Target, replication initiator protein A from Salinicoccus kekensis (possibly a single domain of it): MEVIILTKEYKNISNEFYLMPKLFFIDEDYKDLDSDSILLYTILLDKTMNLSETAGWVDDEGSLYVIAPVKDLQIILNCSTYKIAKIKKELVAYDLISVVRGGISEYDKIYVKQIN

Starting design, a 91-residue minibinder: SKRKLKDRFFVVRRKPSSKGGKGGGKNKDPKELAAEAFEEMEEEAKSENFSPDTLEAMAEIRKAFKKNKKPKNLKDAFSFIFQFYKVFFSN

In silico complex, binder last:
């Protein structure tokens, strides 16, 4: 799957709405996807659409990424760091995100993959 | 425009309606987020003539939302919304 590409349609809608893929609820391939993973994907998509450009989170190839410190995710998901790591691994296994390790003193970059 | 994304995504409004005039800049609290999602999905289910069993199951989730669980954060709100969507797509 490709990394997300922001269109005018996405930008206009995402300013007011969270966007949660219907596919997670109708496609057999996603039947075992944990609800916390669906929520994290939805939050990361929202950040990609509403924050990444203004924060300067664009790589050298023009792809948007998200910086989401584990501390912030713990608050949103109300769970432990261990659970956050498990959720991220699940999303990577489903090819819904990819994570590029940051260098020394740098956060990881999270790329949200476009579905459908 | 909006129809194409709505065909692929559930849209959950995260900011107060501009018709209200004063809520700009703040996100809805979790109770409002879930309540509006329920209302939208119930209206759609009625307009699509969903079965009485499905409509009843949706009503039970709404009752549980009002009676026993107040979402305190975004996760709680989406937990109720996910239950609702699962029933909706079981029709």
């Amino acid at each position: 799957m490709e990394v997300i590409i922001l269109t005018k349609e996405y930008k206009n809608i995402s300013n007011e709405f969270y966007l949660m893929p219907k596919l997670f609820f109708i496609d057999e391939d996603y039947k075992d996807l944990d609800s916390d993973s669906i929520l994290l994907y939805t939050i990361l998509l929202d950040k990609t659409m509403n924050l990444s450009e203004t924060a300067g989170w664009v790589d050298d190839e023009g792809s948007l990424y998200v910086i989401a410190p584990v501390k912030d995710l713990q608050i949103i998901l109300n769970c432990s760091t261990y659970k956050i790591a498990k959720i991220k691994k699940e999303l990577v296994a489903y090819d819904l995100i990819s994570v590029v390790r940051g260098g020394i003193s740098e956060y990881d970059k999270i790329y949200v993959k476009q579905i459908n | 425009s909006k129809r194409k994304l709505k065909d692929r995504f559930f849209v959950v409004r995260r900011k107060p309606s501009s018709k209200g005039g004063k809520g700009g800049g703040k996100n809805k609290d979790p109770k409002e987020l879930a309540a509006e999602a329920f209302e939208e999905m119930e209206e759609e289910a009625k307009s699509e003539n969903f079965s009485p069993d499905t409509l009843e199951a949706m009503a039970e989730i709404r009752k549980a939302f009002k009676k026993n669980k107040k979402p305190k954060n975004l996760k709680d709100a989406f937990s109720f919304i996910f239950q609702f969507y699962k029933v909706f797509f079981s029709n």

The site centred on the target's strand from Phe17 to Pro21, which paired with a binder strand spanning residues 9 to 13. The binder's first helix lay against target Tyr10 and Ile13. Its fourth helix covered a largely hydrophobic surface formed by target Tyr18, Met20, Phe25, Ile38 and Leu39, with Asp36 at the edge. All structures here were modelled, so every effect on binding is a prediction and not a measurement. Each mutant was compared with the template, the best design up to that point.

The first mutant combined phenylalanine 9 to aspartate with lysine 75 to leucine and gave a large predicted loss. No reliable binding pose emerged. Binder Phe9 had rested on target Tyr10, Leu19, Met20 and Pro21, while Lys75 had formed a salt bridge with target Asp36. Placing a charge in a nonpolar patch and removing a charge pair could each have been costly, and their effects could not be separated.

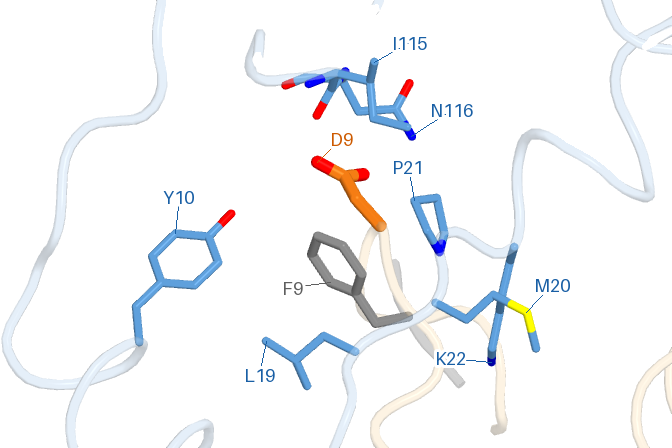
Phenylalanine 9 to aspartate, laid onto the template's pose near target Tyr10, Leu19 and Pro21, with the old side chain gray, the new one orange and target residues blue. Dashes in these pictures mark polar contacts in a single prediction; only those that persist from model to model count as bonds in the text.

Arginine 8 to leucine, in the first helix, scored below the template. The arginine had hydrogen bonded to target Tyr10 and to the backbone of Ile115. Leucine kept only the backbone pairing with target Lys22, which suggests that the long polar side chain had been useful here.

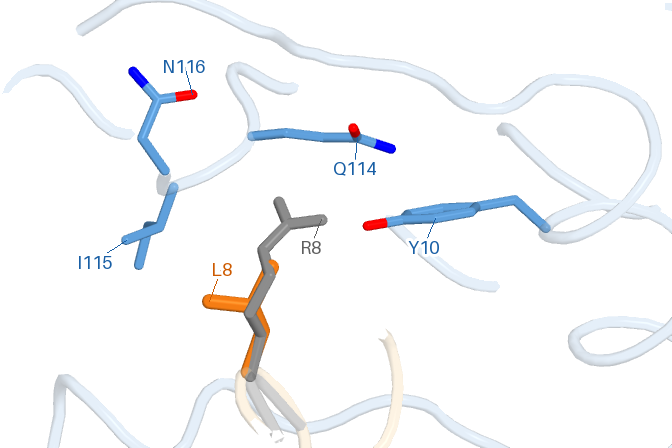
Arginine 8 to leucine, beside target Tyr10, Gln114 and Ile115.

With lysine 75 to arginine, in the fourth helix, the modelled interface improved. Arginine preserved the salt bridge to target Asp36 and the packing on Leu39 and Leu77, while the hydrogen bond to the target backbone moved from Leu77 to Asn78. Its broad guanidinium group may have bridged these partners better, despite the nearby positive charge of target Lys83. This mutant became the template.

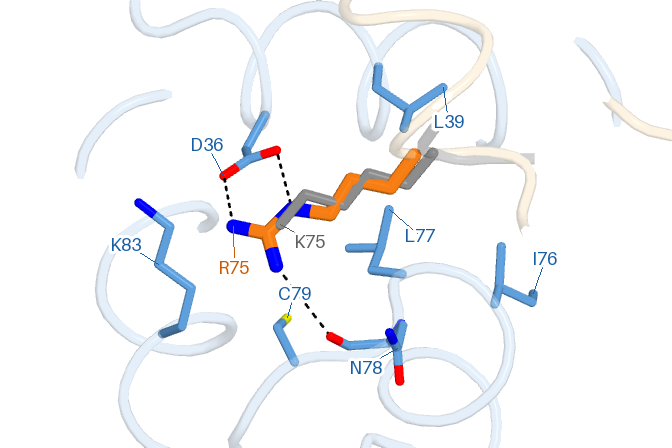
Lysine 75 to arginine, among target Asp36, Leu39, Leu77, Asn78 and Lys83.

Changing arginine 8 to tyrosine produced a large predicted loss. The arginine had bonded to target Tyr10 and paired through its backbone with Lys22, but the mutant could not be placed with confidence. Tyrosine can also donate a hydrogen bond, so its rigid bulk or its lack of charge was the likelier problem.

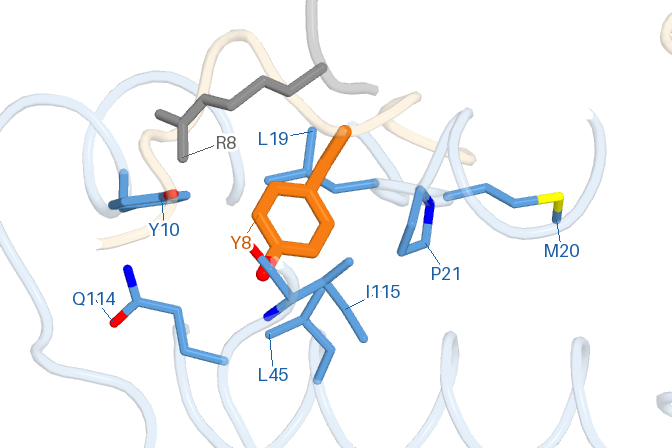
Arginine 8 to tyrosine, laid onto the template's pose near target Tyr10, Pro21 and Ile115.

The modelled interface deteriorated sharply with valine 12 to arginine. Valine, in the binder strand, had paired through its backbone with target Tyr18. Arginine made no consistent target contact, the binder shifted, and neighbouring Arg13 lost its salt bridge to target Glu16. A long charged side chain probably could not be accommodated with the strands paired.

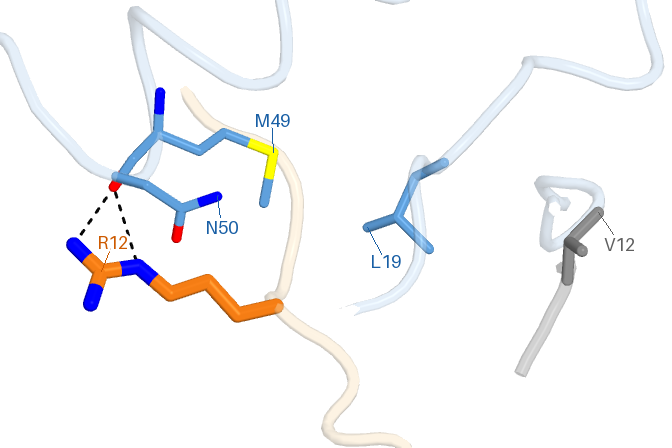
Valine 12 to arginine, with the old binder laid onto the new pose, near target Leu19, Met49 and Asn50.

Phenylalanine 89 to leucine, at the end of the fourth helix, brought a predicted gain and was carried forward. Leucine stayed on target Phe25 and Ile26 but gave up the ring's contact with Lys22. Elsewhere, binder Lys15 gained a backbone hydrogen bond with target Glu16, and Arg75 came off Leu39. A smaller hydrophobic residue may have let the binder settle more comfortably.

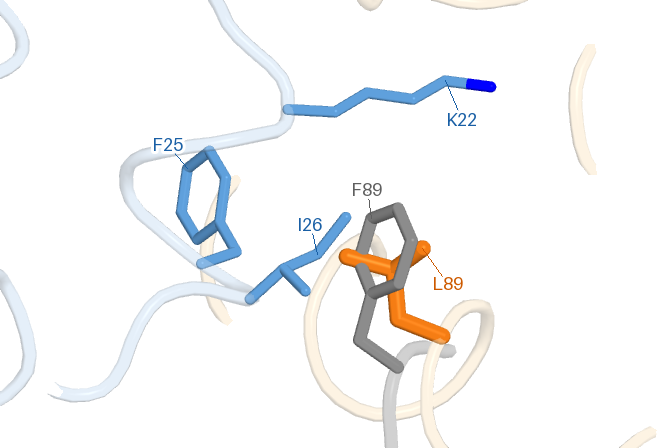
Phenylalanine 89 to leucine, against target Lys22, Phe25 and Ile26.

At the same position, leucine 89 to arginine scored far below the new template and left the binding pose uncertain. Both phenylalanine and leucine had offered a nonpolar surface to target Phe25 and Ile26, and a charged group was presumably a poor substitute.

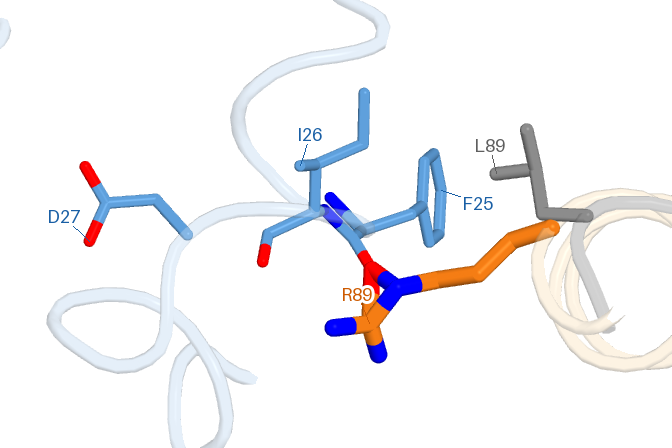
Leucine 89 to arginine, near target Phe25, Ile26 and Asp27.

Asparagine 73 to isoleucine resulted in a large predicted loss, with no dependable pose. The asparagine sat in the loop before the fourth helix and touched only target Asn78, too little to explain so large an effect. Asparagine often stabilises the start of a helix, and isoleucine may have disturbed the binder's own structure there.

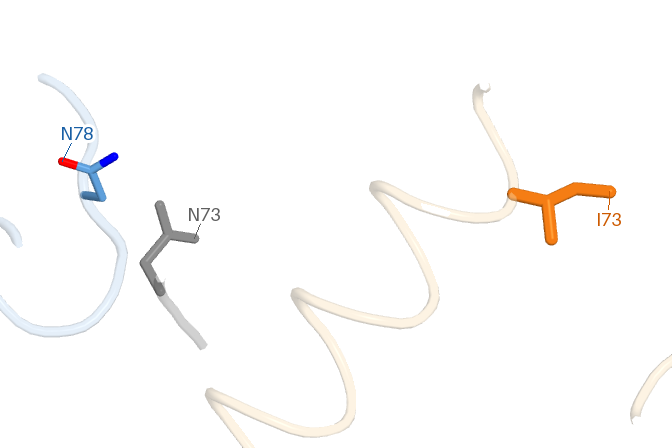
Asparagine 73 to isoleucine, laid onto the template's pose beside target Asn78.

Lysine 86 to arginine scored level with the template and was not kept. Both side chains lay against target Phe25 from the fourth helix. Their similar aliphatic stems probably supplied that contact, and the different charged tip found no new partner.

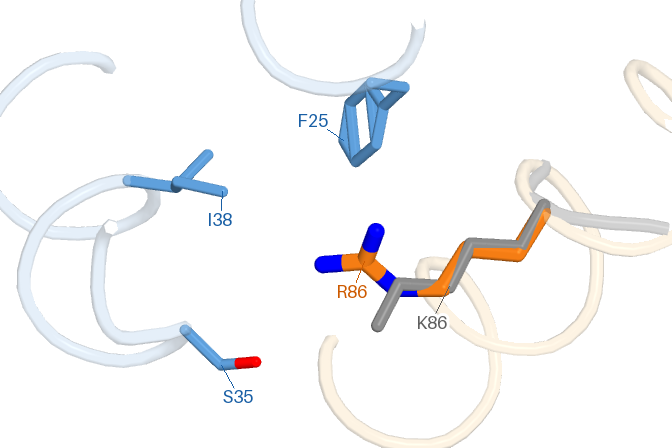
Lysine 86 to arginine, near target Phe25, Ser35 and Ile38.

With phenylalanine 78 to lysine, the modelled interface deteriorated severely. The ring had reached from the fourth helix onto target Tyr18, Met20 and Leu39, whereas lysine held no lasting contact. The binder moved, Lys15 lost its backbone pairing with target Glu16, and binder Glu44 formed a salt bridge with target Lys22. The cost of burying a charge at the hydrophobic centre likely drove the rearrangement.

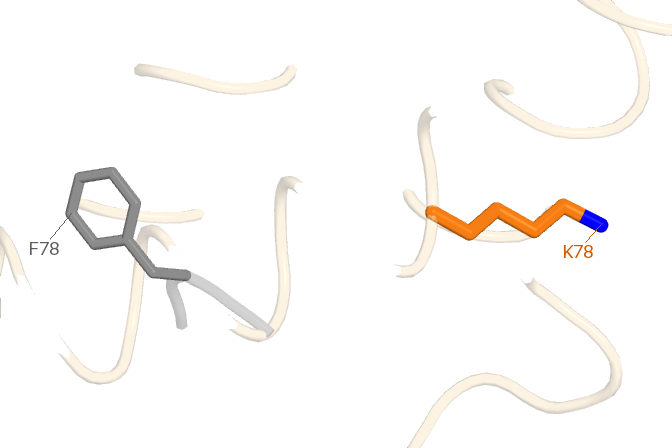
Phenylalanine 78 to lysine, with the old binder laid onto the new pose and no target residue close enough to draw.

The next mutant paired asparagine 73 to threonine with arginine 75 to histidine, and it scored below the template. Threonine only grazed target Asn78. Histidine packed on target Leu39 and Leu77 but replaced the salt bridge to Asp36 with a hydrogen bond. Losing the charge pair was a plausible cause, although the loop swap could also have contributed.

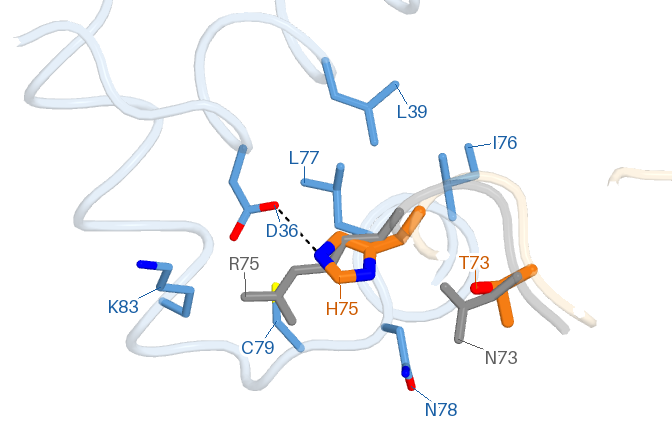
Arginine 75 to histidine and asparagine 73 to threonine, near target Asp36, Leu77 and Asn78.

Phenylalanine 9 to valine left predicted binding essentially unchanged and was not adopted. Valine touched target Met20 but no longer reached Tyr10, Leu19 or Pro21, and binder Arg8 lost its bonds to target Tyr10 and Ile115. The contacts did not explain this tolerance, though valine's preference for strands may have compensated. An aromatic ring was evidently not required here.

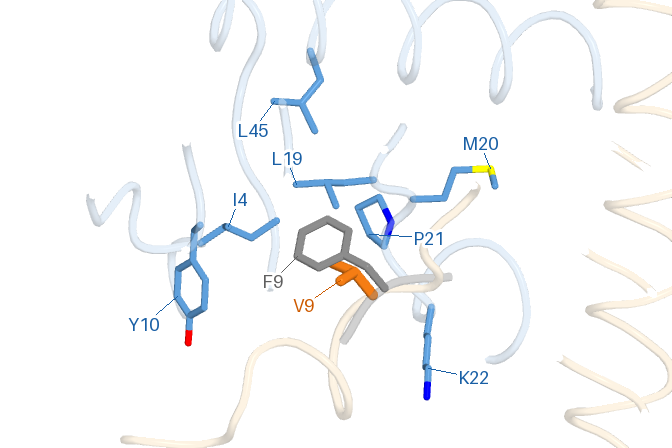
Phenylalanine 9 to valine, near target Tyr10, Leu19, Met20 and Pro21.

Valine 12 to isoleucine scored about the same as the template, which stayed in place. Isoleucine maintained the backbone pairing with target Tyr18 and added packing on Tyr18 and Met20. The position had room for a slightly larger branched hydrophobic residue, but the extra contact brought no clear benefit.

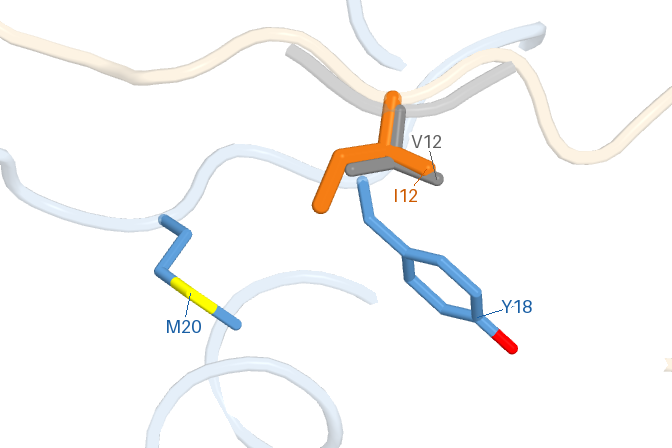
Valine 12 to isoleucine, against target Tyr18 and Met20.

Replacing phenylalanine 10 with valine yielded a predicted gain. The backbone bond to target Met20 survived, and the side chain traded contact with Phe25 for contact with Met20 while staying on Lys22. Binder Tyr85 now reached target Lys22 and Arg75 returned to Leu39, although binder Leu5, Arg8 and Phe9 lost contact with target Tyr10. A compact, strand-favouring residue may have let the fourth helix seat better. This mutant became the template.

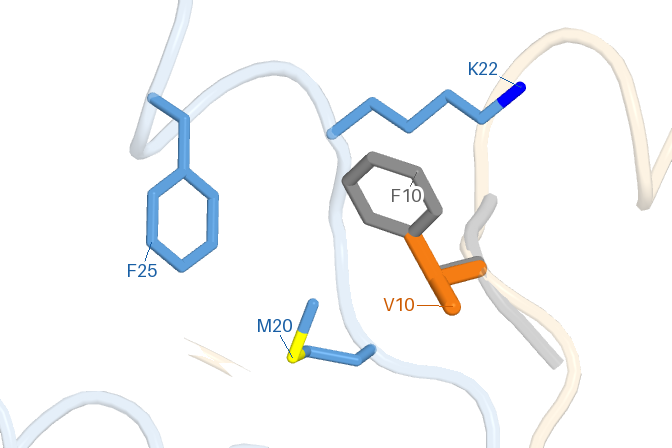
Phenylalanine 10 to valine, beside target Met20, Lys22 and Phe25.

When valine 12 to isoleucine was combined with phenylalanine 82 to isoleucine, the modelled interface improved, and both swaps were carried forward. Ile12 kept the backbone pairing with target Tyr18. Ile82, in the fourth helix, retained the ring's contacts with target Met20, Phe25, Ser35 and Ile38 but released Leu39, which binder Leu74 picked up. Ile12 alone had been neutral on the previous template, hinting at a better fit at 82, but Ile82 was never tested separately.

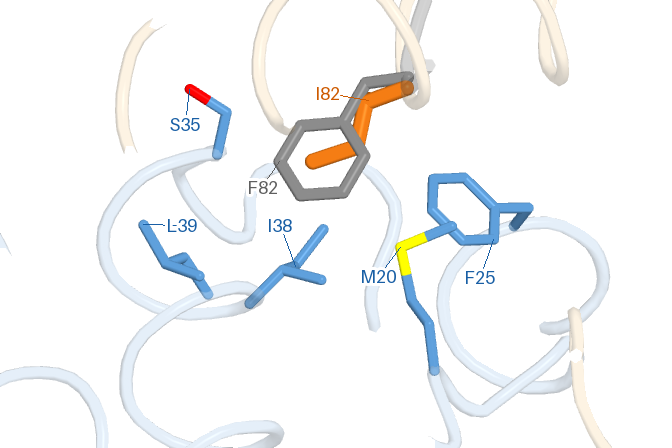
Phenylalanine 82 to isoleucine, among target Met20, Phe25, Ser35, Ile38 and Leu39.

Phenylalanine 78 to leucine led to a predicted loss. The ring had spanned target Tyr18, Met20, Leu39 and Thr42, while leucine reached only Leu39 and Ile43. Binder Ile12 gained contact with target Tyr18 and Met20, but Val10 came off Met20 and Leu74 off Leu39. Leucine was less damaging than lysine had been, suggesting that this position needed both hydrophobicity and the breadth of a ring.

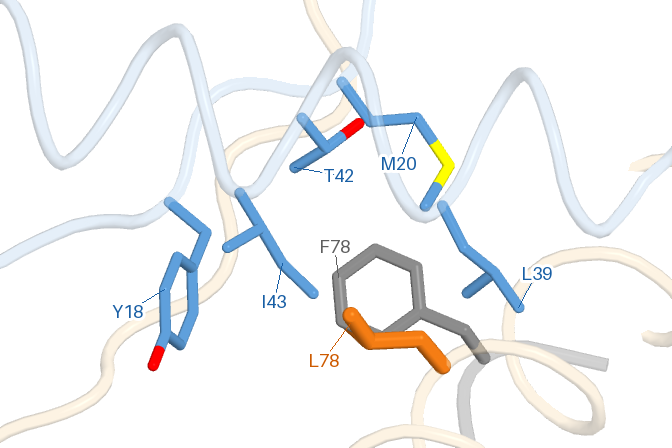
Phenylalanine 78 to leucine, among target Tyr18, Met20, Leu39, Thr42 and Ile43.

Lysine 2 to leucine, at the start of the first helix, made no appreciable predicted difference and was not retained. Either residue leaned on target Phe17, and binder Arg14 gained some packing against target Asp46. The lysine's stem apparently already provided enough nonpolar surface at this edge.

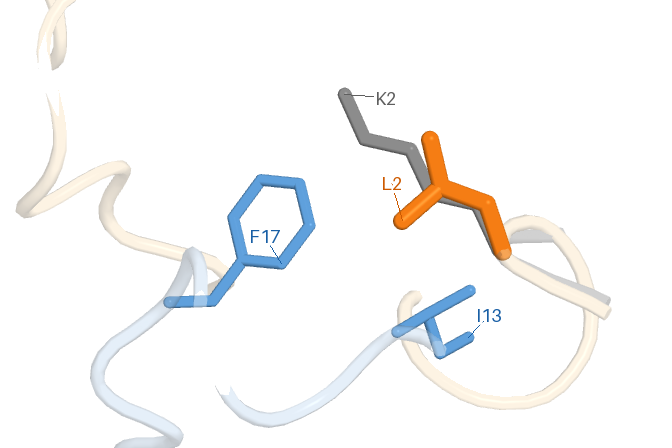
Lysine 2 to leucine, near target Ile13 and Phe17.

Lysine 86 to arginine, repeated on the current template, again scored on a par with it. Contact with target Phe25 was unchanged, so the intervening swaps had apparently created no new role for arginine, and lysine stayed.

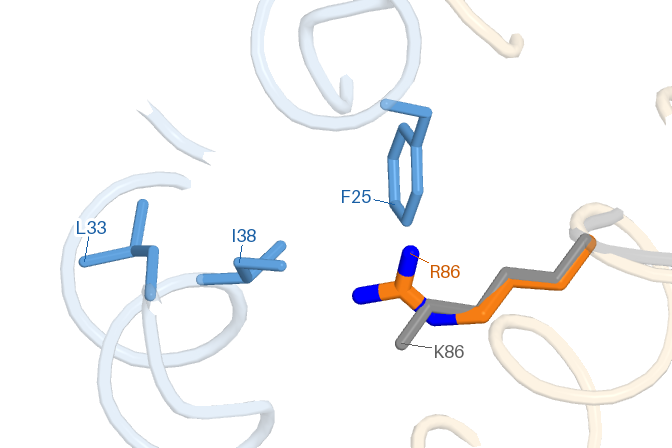
Lysine 86 to arginine, near target Phe25, Leu33 and Ile38.

The best design overall carried Val10, Ile12, Arg75, Ile82 and Leu89. It scored far above the starting design, and its interface was predicted with confidence.

Final design: SKRKLKDRFVVIRRKPSSKGGKGGGKNKDPKELAAEAFEEMEEEAKSENFSPDTLEAMAEIRKAFKKNKKPKNLRDAFSFIIQFYKVFLSN

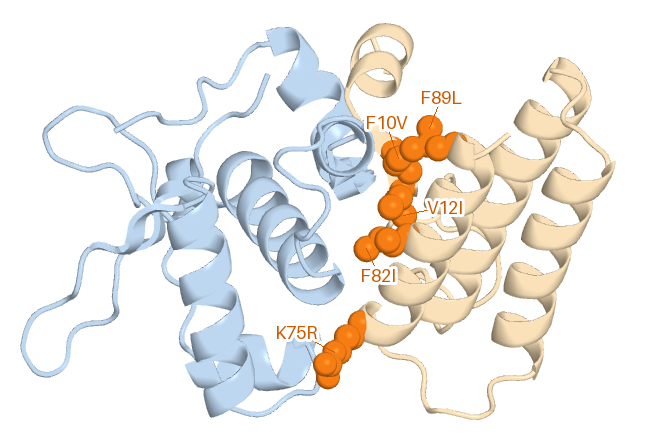
The whole final complex, with the target pale blue, the binder pale orange and the side chains that differ from the start shown as orange spheres.

The predictions favoured a binder strand paired with the target's backbone at Tyr18 and Met20, using compact branched residues: valine at binder position 10 and valine or isoleucine at 12. Position 9 accepted phenylalanine or valine. On the fourth helix, they favoured phenylalanine at 78, across target Tyr18, Met20 and Leu39, with smaller aliphatic residues toward target Phe25: leucine at 89 and, less certainly, isoleucine at 82. Larger hydrophobic side chains were therefore not uniformly better.

Around that core, the models preferred arginine at binder position 75, opposite target Asp36. Arginine at 8 and asparagine at 73 outscored the replacements tried, although Arg8 made only a backbone contact in the final model. Binder Arg13 and Arg14 formed salt bridges with target Glu16 and Asp46 but were never varied, while positions 2 and 86 tolerated the swaps tested. The predictions argued most strongly against a positive charge at 12, 78 or 89, tyrosine at 8 and isoleucine at 73.